Side-chain replacements in a nanobody against a GatB/YqeY domain protein

A lone methionine lay among the aliphatic, polar and charged side chains on one helical face of the target, a GatB/YqeY domain-containing protein from Hyphomicrobiales.

Target sequence: MNDVVTENAGEAMKAQLRRDLRAAMKRGDKDETAVLRELVAALDNAEAAPLRQERPSVDRHSFSDGSAEGVRRALTQEDVHAVLLGEMKARVESAAEFARLGAEARSIALNAEIRILRRYVQQ

Starting nanobody (VHH): DVQLVESGGGLVQPGGSLRLSCAASGFTSSDYVMGWFRQAPGKEREFIGAISWGVGVTYYAISERGRFTISRDNSKNTLYLQMNSLRPEDTAVYYCAALREAVLEGIKPEEFDYWGQGTLVTVSS

Folding the sequences together gives this model.
């Protein structure tokens, strides 16, 4: 079995996420479905991250070729890991805040999301 | 089997500083929370703060205002509590605690499965 090109780590991860998303939808698992959709979106955002440096190009040729959204960059395996880890850290921080405030049900729900995320962070 | 061993307690003058350590062993993954509690005489155990070990996120009790800092050394599986500007009311037995979860769901002692023996900190006026 010949491998896919490793320089397309973002697309490989999104393909895996989309397969798992379809399986979760088929099972009716709304919580997993929501998390997986968010992970795909996070990877999409990371592919556009260079254009979100708070400093739009002065010479944007938005009408020159009809390309949507401009330039997207390929994510490395390290980029994918950083994106997924960032999503996990954000949820851990929110869960901790809810636990501190006594909102345990919200923290429990976030912990469930973190368990789903962990499958992909620890590949 | 999980074991937690605290050290670093002792007698310190008001305004002083002290660093507590908690060496952990027996965890098979990084999916655990470690934290600090203290218990003054006649009081219930009080949450100080914790760290989600796998991701390194720290969080503190609402009542803490920056005198205490939690940190870790991954290579030694050791949790630290740096205590500065100590006051007599900080006198207590300090406990290290742990839980096999990625994040805390509550801050009560009942949430934690593993406990150290405690180390006494006395702040004398």
């Amino acid at each position: 079995m010949n491998d896919v090109v490793t320089e397309n780590a973002g697309e490989a991860m999104k393909a895996q996420l989309r397969r798992d998303l379809r399986a979760a939808m088929k099972r009716g698992d709304k919580d997993e479905t929501a998390v997986l959709r968010e992970l795909v979106a996070a990877l999409d955002n990371a592919e556009a991250a260079p254009l979100r440096q708070e400093r739009p190009s002065v010479d944007r040729h938005s009408f020159s070729d009809g390309s949507a959204e401009g330039v997207r960059r390929a994510l490395t395996q390290e980029d994918v890991h950083a994106v997924l880890l960032g999503e996990m850290k954000a949820r851990v921080e929110s869960a901790a805040e809810f636990a501190r405030l006594g909102a345990e049900a919200r923290s429990i729900a976030l912990n469930a999301e973190i368990r789903i995320l962990r499958r992909y962070v620890q590949q | 089997d999980v074991q937690l061993v605290e050290s670093g307690g002792g007698l310190v003058q008001p305004g002083g500083s002290l660093r507590l350590s908690c060496a952990a062993s027996g965890f098979t993954s990084s999916d655990y929370v470690m934290g600090w509690f203290r218990q003054a005489p006649g009081k219930e155990r009080e949450f100080i703060g914790a760290i989600s070990w796998g991701v390194g996120v720290t969080y503190y009790a609402i009542s803490e205002r920056g005198r205490f800092t939690i940190s870790r050394d991954n290579s030694k599986n050791t949790l630290y509590l740096q205590m500065n500007s100590l006051r007599p009311e900080d006198t207590a037995v300090y406990y290290c605690a742990a839980l096999r979860e990625a994040v805390l769901e509550g801050i009560k002692p009942e949430e934690f499965d593993y406990w150290g023996q405690g180390t006494l900190v006395t702040v004398s006026s």

All structures and changes in binding were predicted by computer, and none was measured at the bench. Residues are numbered sequentially along each chain, without an antibody scheme. Each step modified the baseline, meaning the best nanobody so far.

Step 1. Asp31→Asn in CDR1 and Glu105→Val in CDR3 removed two negative charges from the starting nanobody, which had no reliable placement on the target. The calculation strongly favored the pair, and it became the baseline. Asn31 lay against target Arg118 and Gln123, while Val105 met target Ala95 and Ala99 and hydrogen-bonded through its backbone to Asn111. An alanine surface probably suited valine better than a carboxylate, although neither replacement was tested alone.

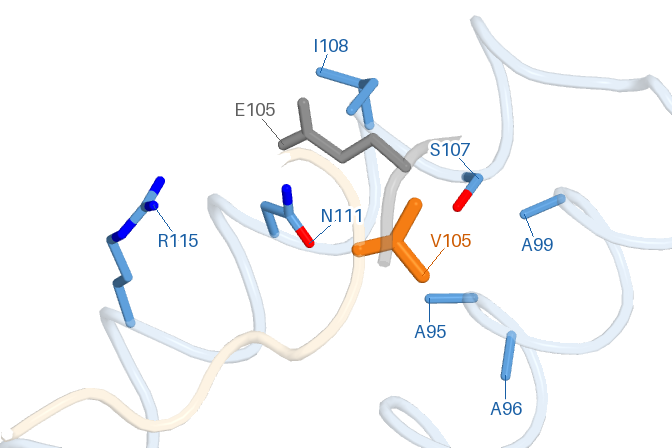
Glu105→Val near target Ala95, Ala99 and Asn111, with the old side chain gray, the new one orange and target residues blue. In every panel, a dashed line is a polar contact in that particular model; some don't hold up in repeat predictions, and the text doesn't count them.

Step 2. Ser30→Phe and Leu104→Trp put aromatic rings where serine had touched target Gln123 and leucine target Val92. The variant underperformed badly in silico. Phe30 found no stable partner, Trp104 lay against target Asn111, and the nanobody shifted, losing its Glu101 salt bridge to target Arg115. The rings may have been too bulky for the earlier arrangement.

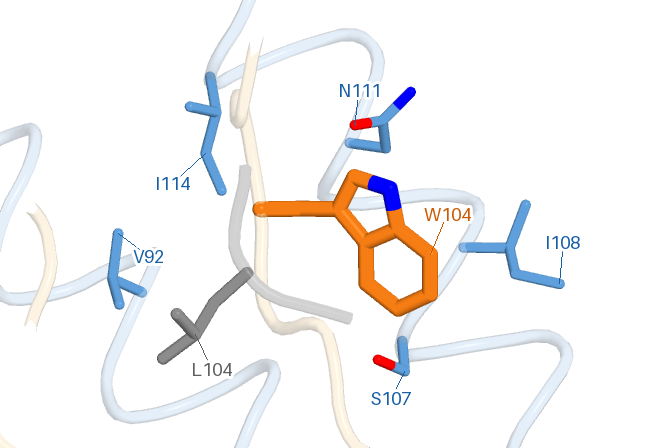
Leu104→Trp with target Val92, Ile108 and Asn111.

Step 3. Asn31→Ile and Glu101→Leu made two polar positions hydrophobic. The asparagine had rested on target Arg118 and Gln123, and the glutamate had paired with target Arg115. This combination was heavily disfavored by the calculation. No dependable complex emerged, plausibly because hydrocarbon offered the arginines neither charge nor hydrogen bonds.

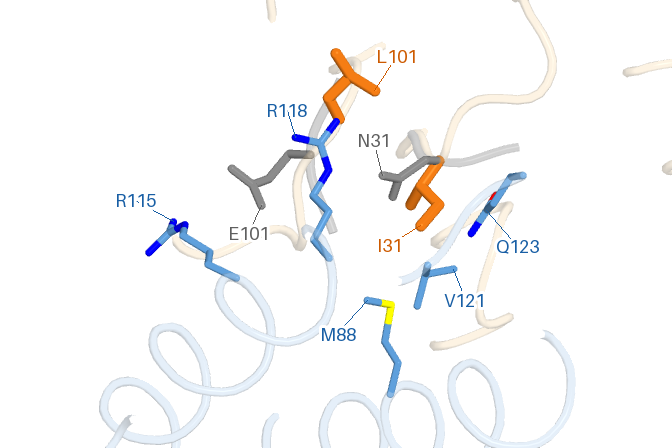
Glu101→Leu and Asn31→Ile, overlaid on the earlier pose near target Arg115, Arg118 and Gln123.

Step 4. Val55→Gln altered a CDR2 residue lying on target Met88, Lys89 and Val92, and Glu101→Gln neutralized the partner of target Arg115. In silico, the design underperformed by a wide margin and could not be placed with confidence. A polar amide on a largely nonpolar patch, the missing charge, or both could have been responsible.

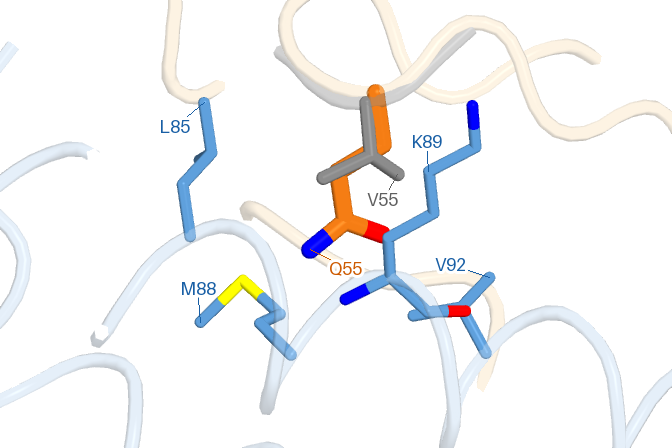
Val55→Gln, overlaid on the earlier pose beside target Met88, Lys89 and Val92.

Step 5. Ser29→Tyr, Asn31→Glu and Gly106→Lys came together. Both CDR1 residues had touched target Gln123, Asn31 also reaching Arg118, while the glycine had grazed target Ile108. The calculation strongly disfavored the set and gave no trustworthy pose. All three side chains grew, so crowding was a possible cause.

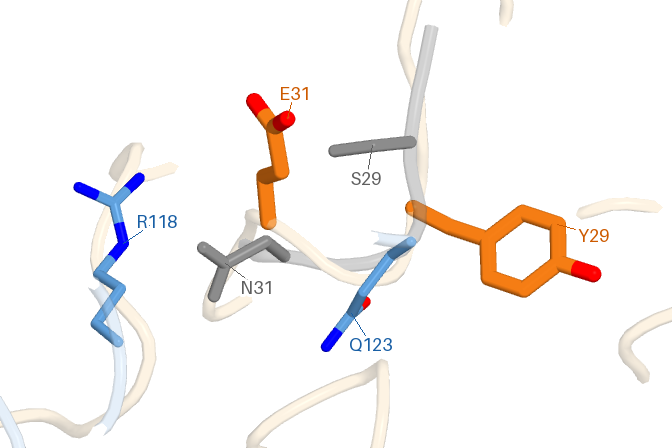
Asn31→Glu and Ser29→Tyr, superposed on the earlier pose with target Arg118 and Gln123.

Step 6. Ala102→Tyr, Val103→Ser and Val105→Leu rebuilt the middle of CDR3. On the target, the first position had contacted Met88 and Arg118, the second Asn111, Ile114 and Arg115, and the third Ala95, Ala99 and Asn111. The variant greatly underperformed in silico, and its placement became uncertain. The loop's fit against the helices may have depended on compact nonpolar side chains.

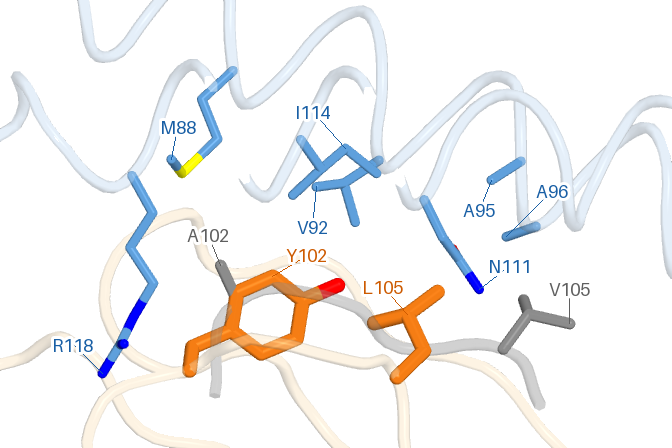
Val105→Leu and Ala102→Tyr, overlaid on the earlier pose near target Met88, Ala95 and Arg118.

Step 7. Gly54→Val and Leu104→Ile introduced β-branched residues where glycine had brushed target Leu85 and leucine had covered target Val92. The pair was disfavored by the calculation. Val54 still only brushed Leu85, while Ile104 met target Asn111 and Arg115 in a shifted complex. As in step 2, position 104 left Val92, suggesting that leucine's shape suited that contact.

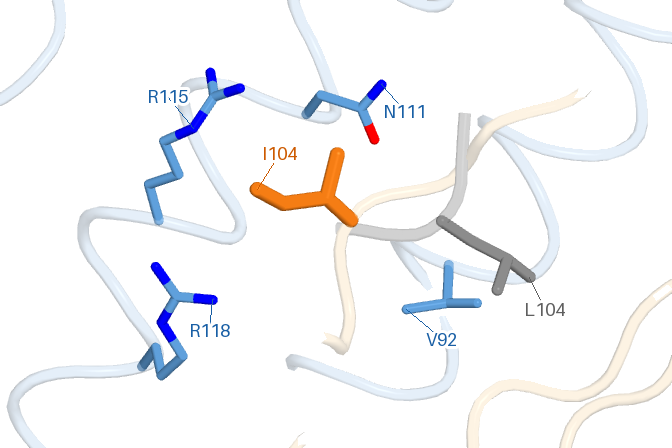
Leu104→Ile with target Val92, Asn111 and Arg115.

Step 8. Ser30→Gly removed a side chain beside target Gln123, and Gly106→Ser added one at a glancing contact with target Ile108. The design underperformed severely in silico, with no credible pose. Such light contacts did not explain the loss, though exchanging glycines can alter loop conformation.

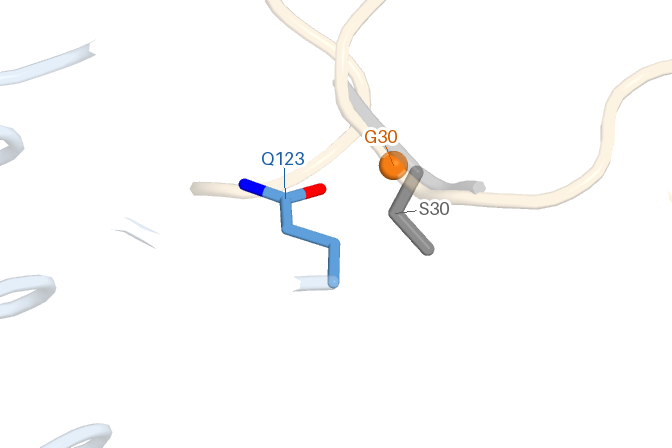
Ser30→Gly, superposed on the earlier pose beside target Gln123.

Step 9. Asn31→Asp restored the original residue next to target Arg118 and Gln123, and Ile107→Leu changed a CDR3 position without lasting target contact. The calculation favored the variant, and both replacements entered the baseline. Asp31 formed a salt bridge with target Arg118 and touched Gln122, while Leu107 stayed off the interface. The charge pair was a plausible source of the gain, and the reversion suggested that Val105 had driven step 1.

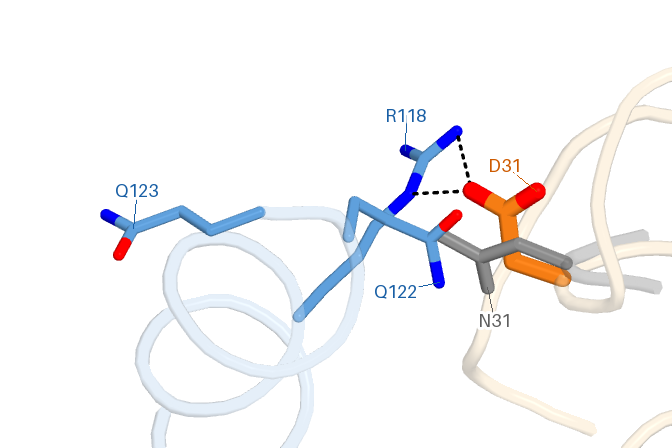
Asn31→Asp with target Arg118, Gln122 and Gln123.

Step 10. Val57→Ile enlarged a CDR2 residue on target Val92 and Glu93, Glu101→Asp shortened the partner of target Arg115, and Leu104→Lys replaced another neighbor of Val92. The trio was strongly disfavored by the calculation, leaving no reliable complex. Putting a charged lysine against a hydrophobic valine seemed the likeliest cost.

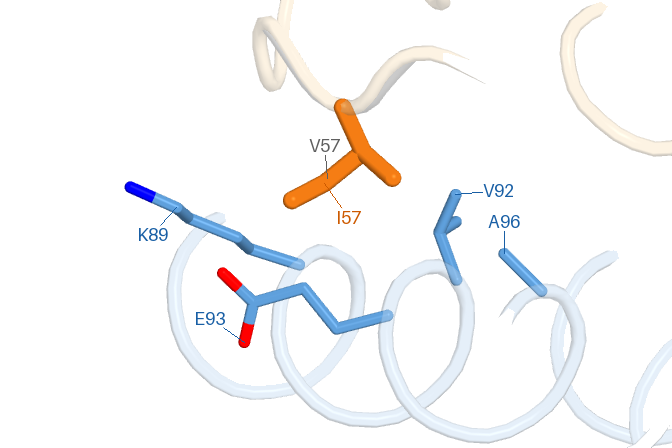
Val57→Ile, overlaid on the earlier pose near target Lys89, Val92 and Glu93.

Step 11. Ser52→Leu enlarged a CDR2 residue that had scarcely reached target Val92, while Glu101→Asp again shortened the acid paired with target Arg115. The result greatly underperformed in silico. The nanobody moved, with Leu52 skimming target Met88, Val92 and Ile114, Asp101 losing steady contact, and Val55 reaching target Val121 and Gln122. Added bulk at position 52 may have displaced the loops.

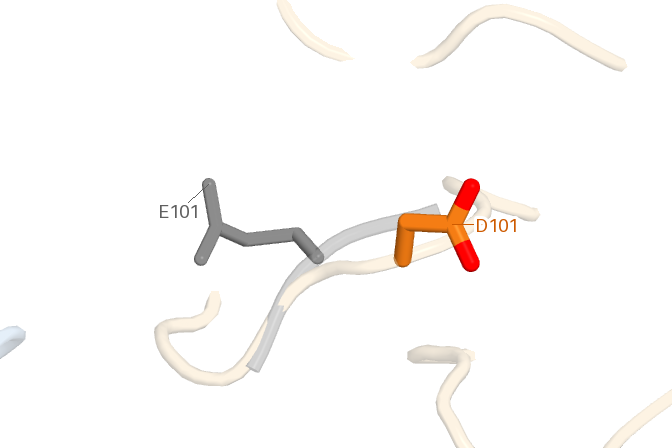
Glu101→Asp, with the earlier nanobody laid onto the new pose.

Step 12. Ser30→Asn, at a position by then without steady contact, accompanied Glu101→Asp at the salt bridge to target Arg115 and Ala102→Gly over target Met88 and Arg118. The calculation disfavored them by a large margin. Asn30 only grazed target Gln122, Asp101 the two arginines, and Gly102 Arg118. The backbone hydrogen bond from Val105 to target Asn111 also disappeared, perhaps because glycine loosened CDR3.

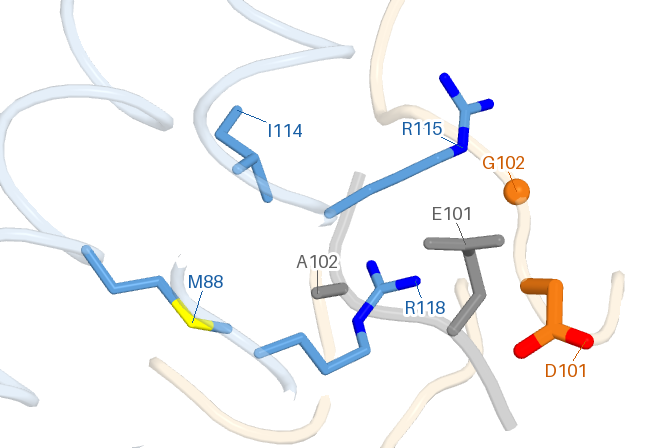
Glu101→Asp and Ala102→Gly with target Met88, Arg115 and Arg118.

Step 13. Val33→Thr changed a CDR1 residue with no persistent target partner, alongside Val57→Ile over target Val92 and Glu93 and Glu101→Asp opposite target Arg115. This design outperformed the baseline in silico and replaced it. Ile57 extended its packing to target Lys89, and Asp101 both lay against Arg115 and kept the salt bridge, although Asp31 lost its bridge to target Arg118. No single replacement could be credited, but the losses in steps 10 to 12 now appeared to depend on the aspartate's companions.

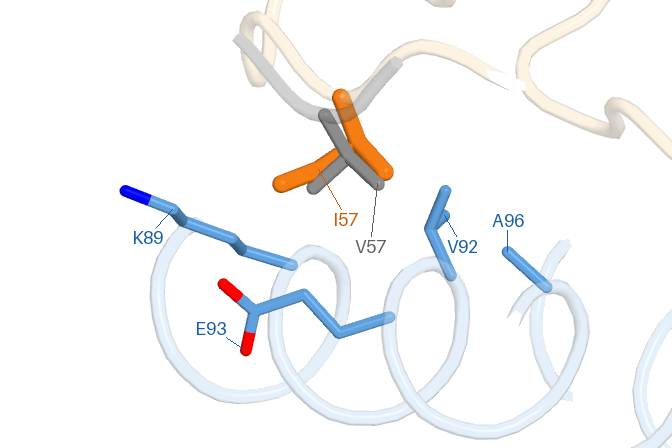
Val57→Ile with target Lys89, Val92, Glu93 and Ala96.

Step 14. Ser52→Thr added a methyl group at the edge of target Val92, and Asp101→Thr removed the charge facing target Arg115. The pair was heavily disfavored by the calculation, and no convincing pose remained. Every neutral residue tried at position 101 had ended this way, which pointed to the salt bridge, though each had come with another replacement.

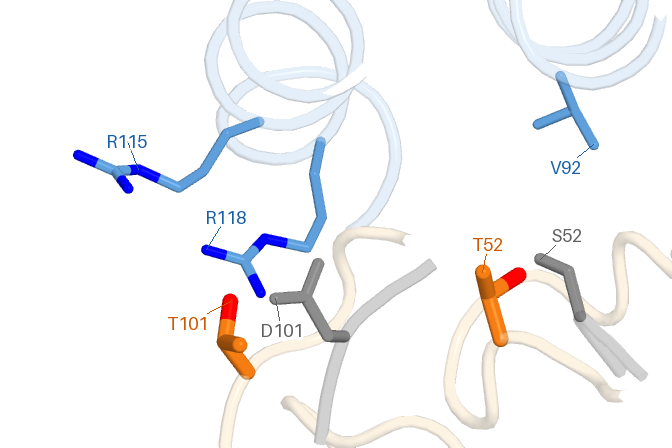
Asp101→Thr and Ser52→Thr with target Val92, Arg115 and Arg118.

Step 15. Arg100→Tyr removed a positive charge of the nanobody's CDR3 from the vicinity of target Arg118, and Val103→Asp put an acid where valine had met target Asn111, Ile114 and Arg115. The variant underperformed sharply in silico and lacked a dependable placement. Burying a carboxylate beside Ile114 probably outweighed any relief of repulsion, unless the tyrosine was itself harmful.

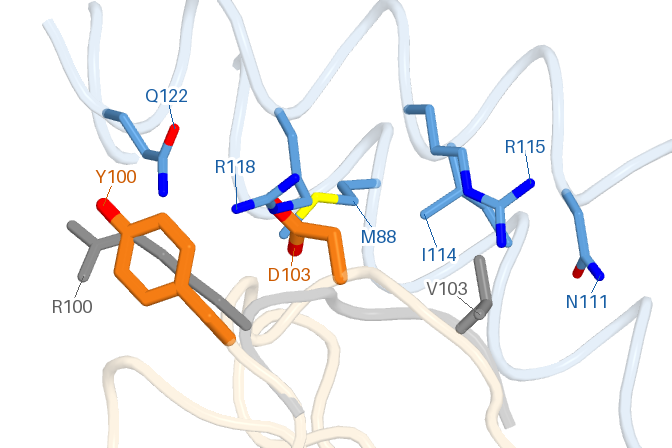
Val103→Asp and Arg100→Tyr, overlaid on the earlier pose near target Ile114, Arg115 and Arg118.

Step 16. Ile57→Val trimmed the residue on target Lys89, Val92 and Glu93, while Val103→Ile enlarged the one on target Asn111, Ile114 and Arg115. The calculation was essentially indifferent, and the baseline was retained. Both residues kept the same partners, suggesting tolerance for small aliphatic changes, although opposing effects could have cancelled.

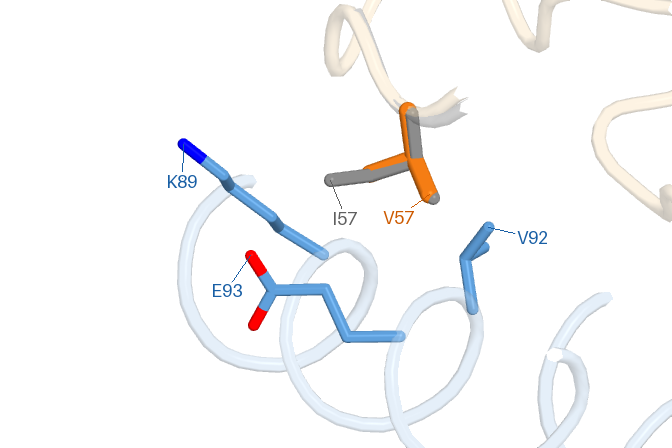
Ile57→Val with target Lys89, Val92 and Glu93.

Step 17. Val55→Asp and Val103→Glu made acids of two valines, the first lying on target Leu85, Lys89 and Val92, the second on target Asn111, Ile114 and Arg115. The calculation strongly disfavored the design and could not position it reliably. The nearby positive charges apparently did not repay the cost of stripping water from the carboxylates.

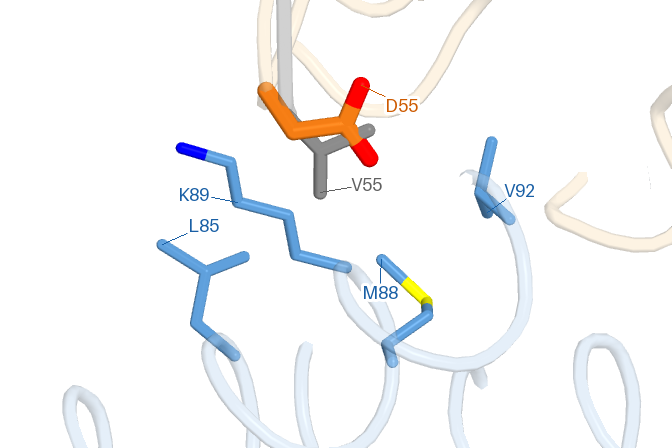
Val55→Asp, superposed on the earlier pose with target Leu85, Lys89 and Val92.

Step 18. Ser52→Phe, Ile57→Val and Val105→Ile were combined. On the target, the serine had grazed Val92, the isoleucine had covered Lys89, Val92 and Glu93, and the valine had met Ala99, Ser107 and Asn111. The variant underperformed greatly in silico. In a shifted complex, Phe52 pressed on target Met88 and Val92, Val57 lost Glu93, and Ile105 moved to target Val92, Ala95 and Ala96 while keeping its backbone bond. The nanobody's Val55 left Lys89 and Val92, as in step 11, again implicating bulk at position 52.

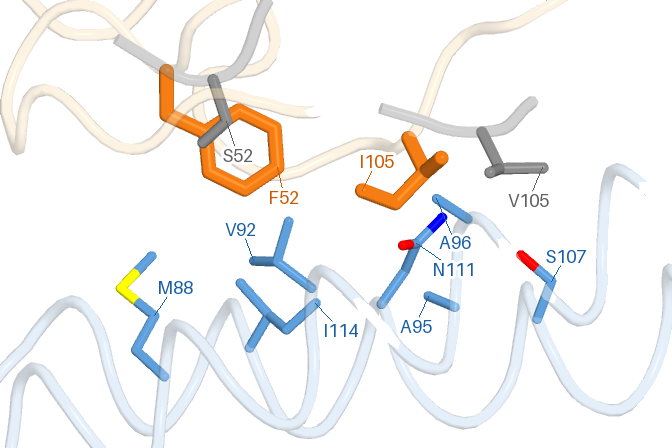
Val105→Ile and Ser52→Phe with target Met88, Val92, Ala95 and Asn111.

The best design was that of step 13, which far outperformed the start in silico and had a confidently predicted interface. It carried Val33→Thr, Val57→Ile, Glu101→Asp, Glu105→Val and Ile107→Leu.

Final sequence: DVQLVESGGGLVQPGGSLRLSCAASGFTSSDYTMGWFRQAPGKEREFIGAISWGVGITYYAISERGRFTISRDNSKNTLYLQMNSLRPEDTAVYYCAALRDAVLVGLKPEEFDYWGQGTLVTVSS

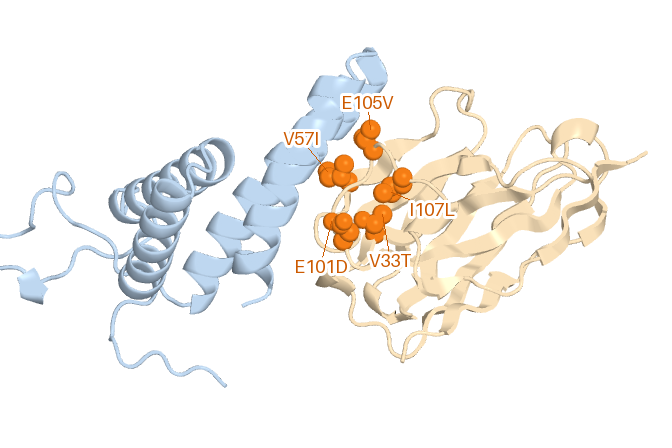
The final complex, with the target pale blue, the nanobody pale orange and side chains differing from the start as orange spheres.

The predictions favored compact hydrophobic side chains laid across the target's helices. In CDR2, Val55 and isoleucine or valine at position 57 covered the surface around target Lys89 and Val92. Tyr59 met target Ala96 and Ala99, and the Thr58 backbone hydrogen-bonded to the target's Arg100. In CDR3, the preferred pattern was Ala102 on target Met88, valine or isoleucine at 103 on target Ile114, Leu104 on target Val92, and Val105 by target Ala99 with its backbone bonded to Asn111. Beside this patch, the favored designs had an acid at position 101 for target Arg115 and a small polar residue at 31 near target Arg118 and Gln122.

The predictions disfavored designs with polar or charged residues at nanobody positions 55 and 103 to 105, a neutral residue at 101, anything larger than serine at 52, or replacements of Ala102, Leu104 or Gly106. Because replacements always came in groups, each of these preferences remained an inference.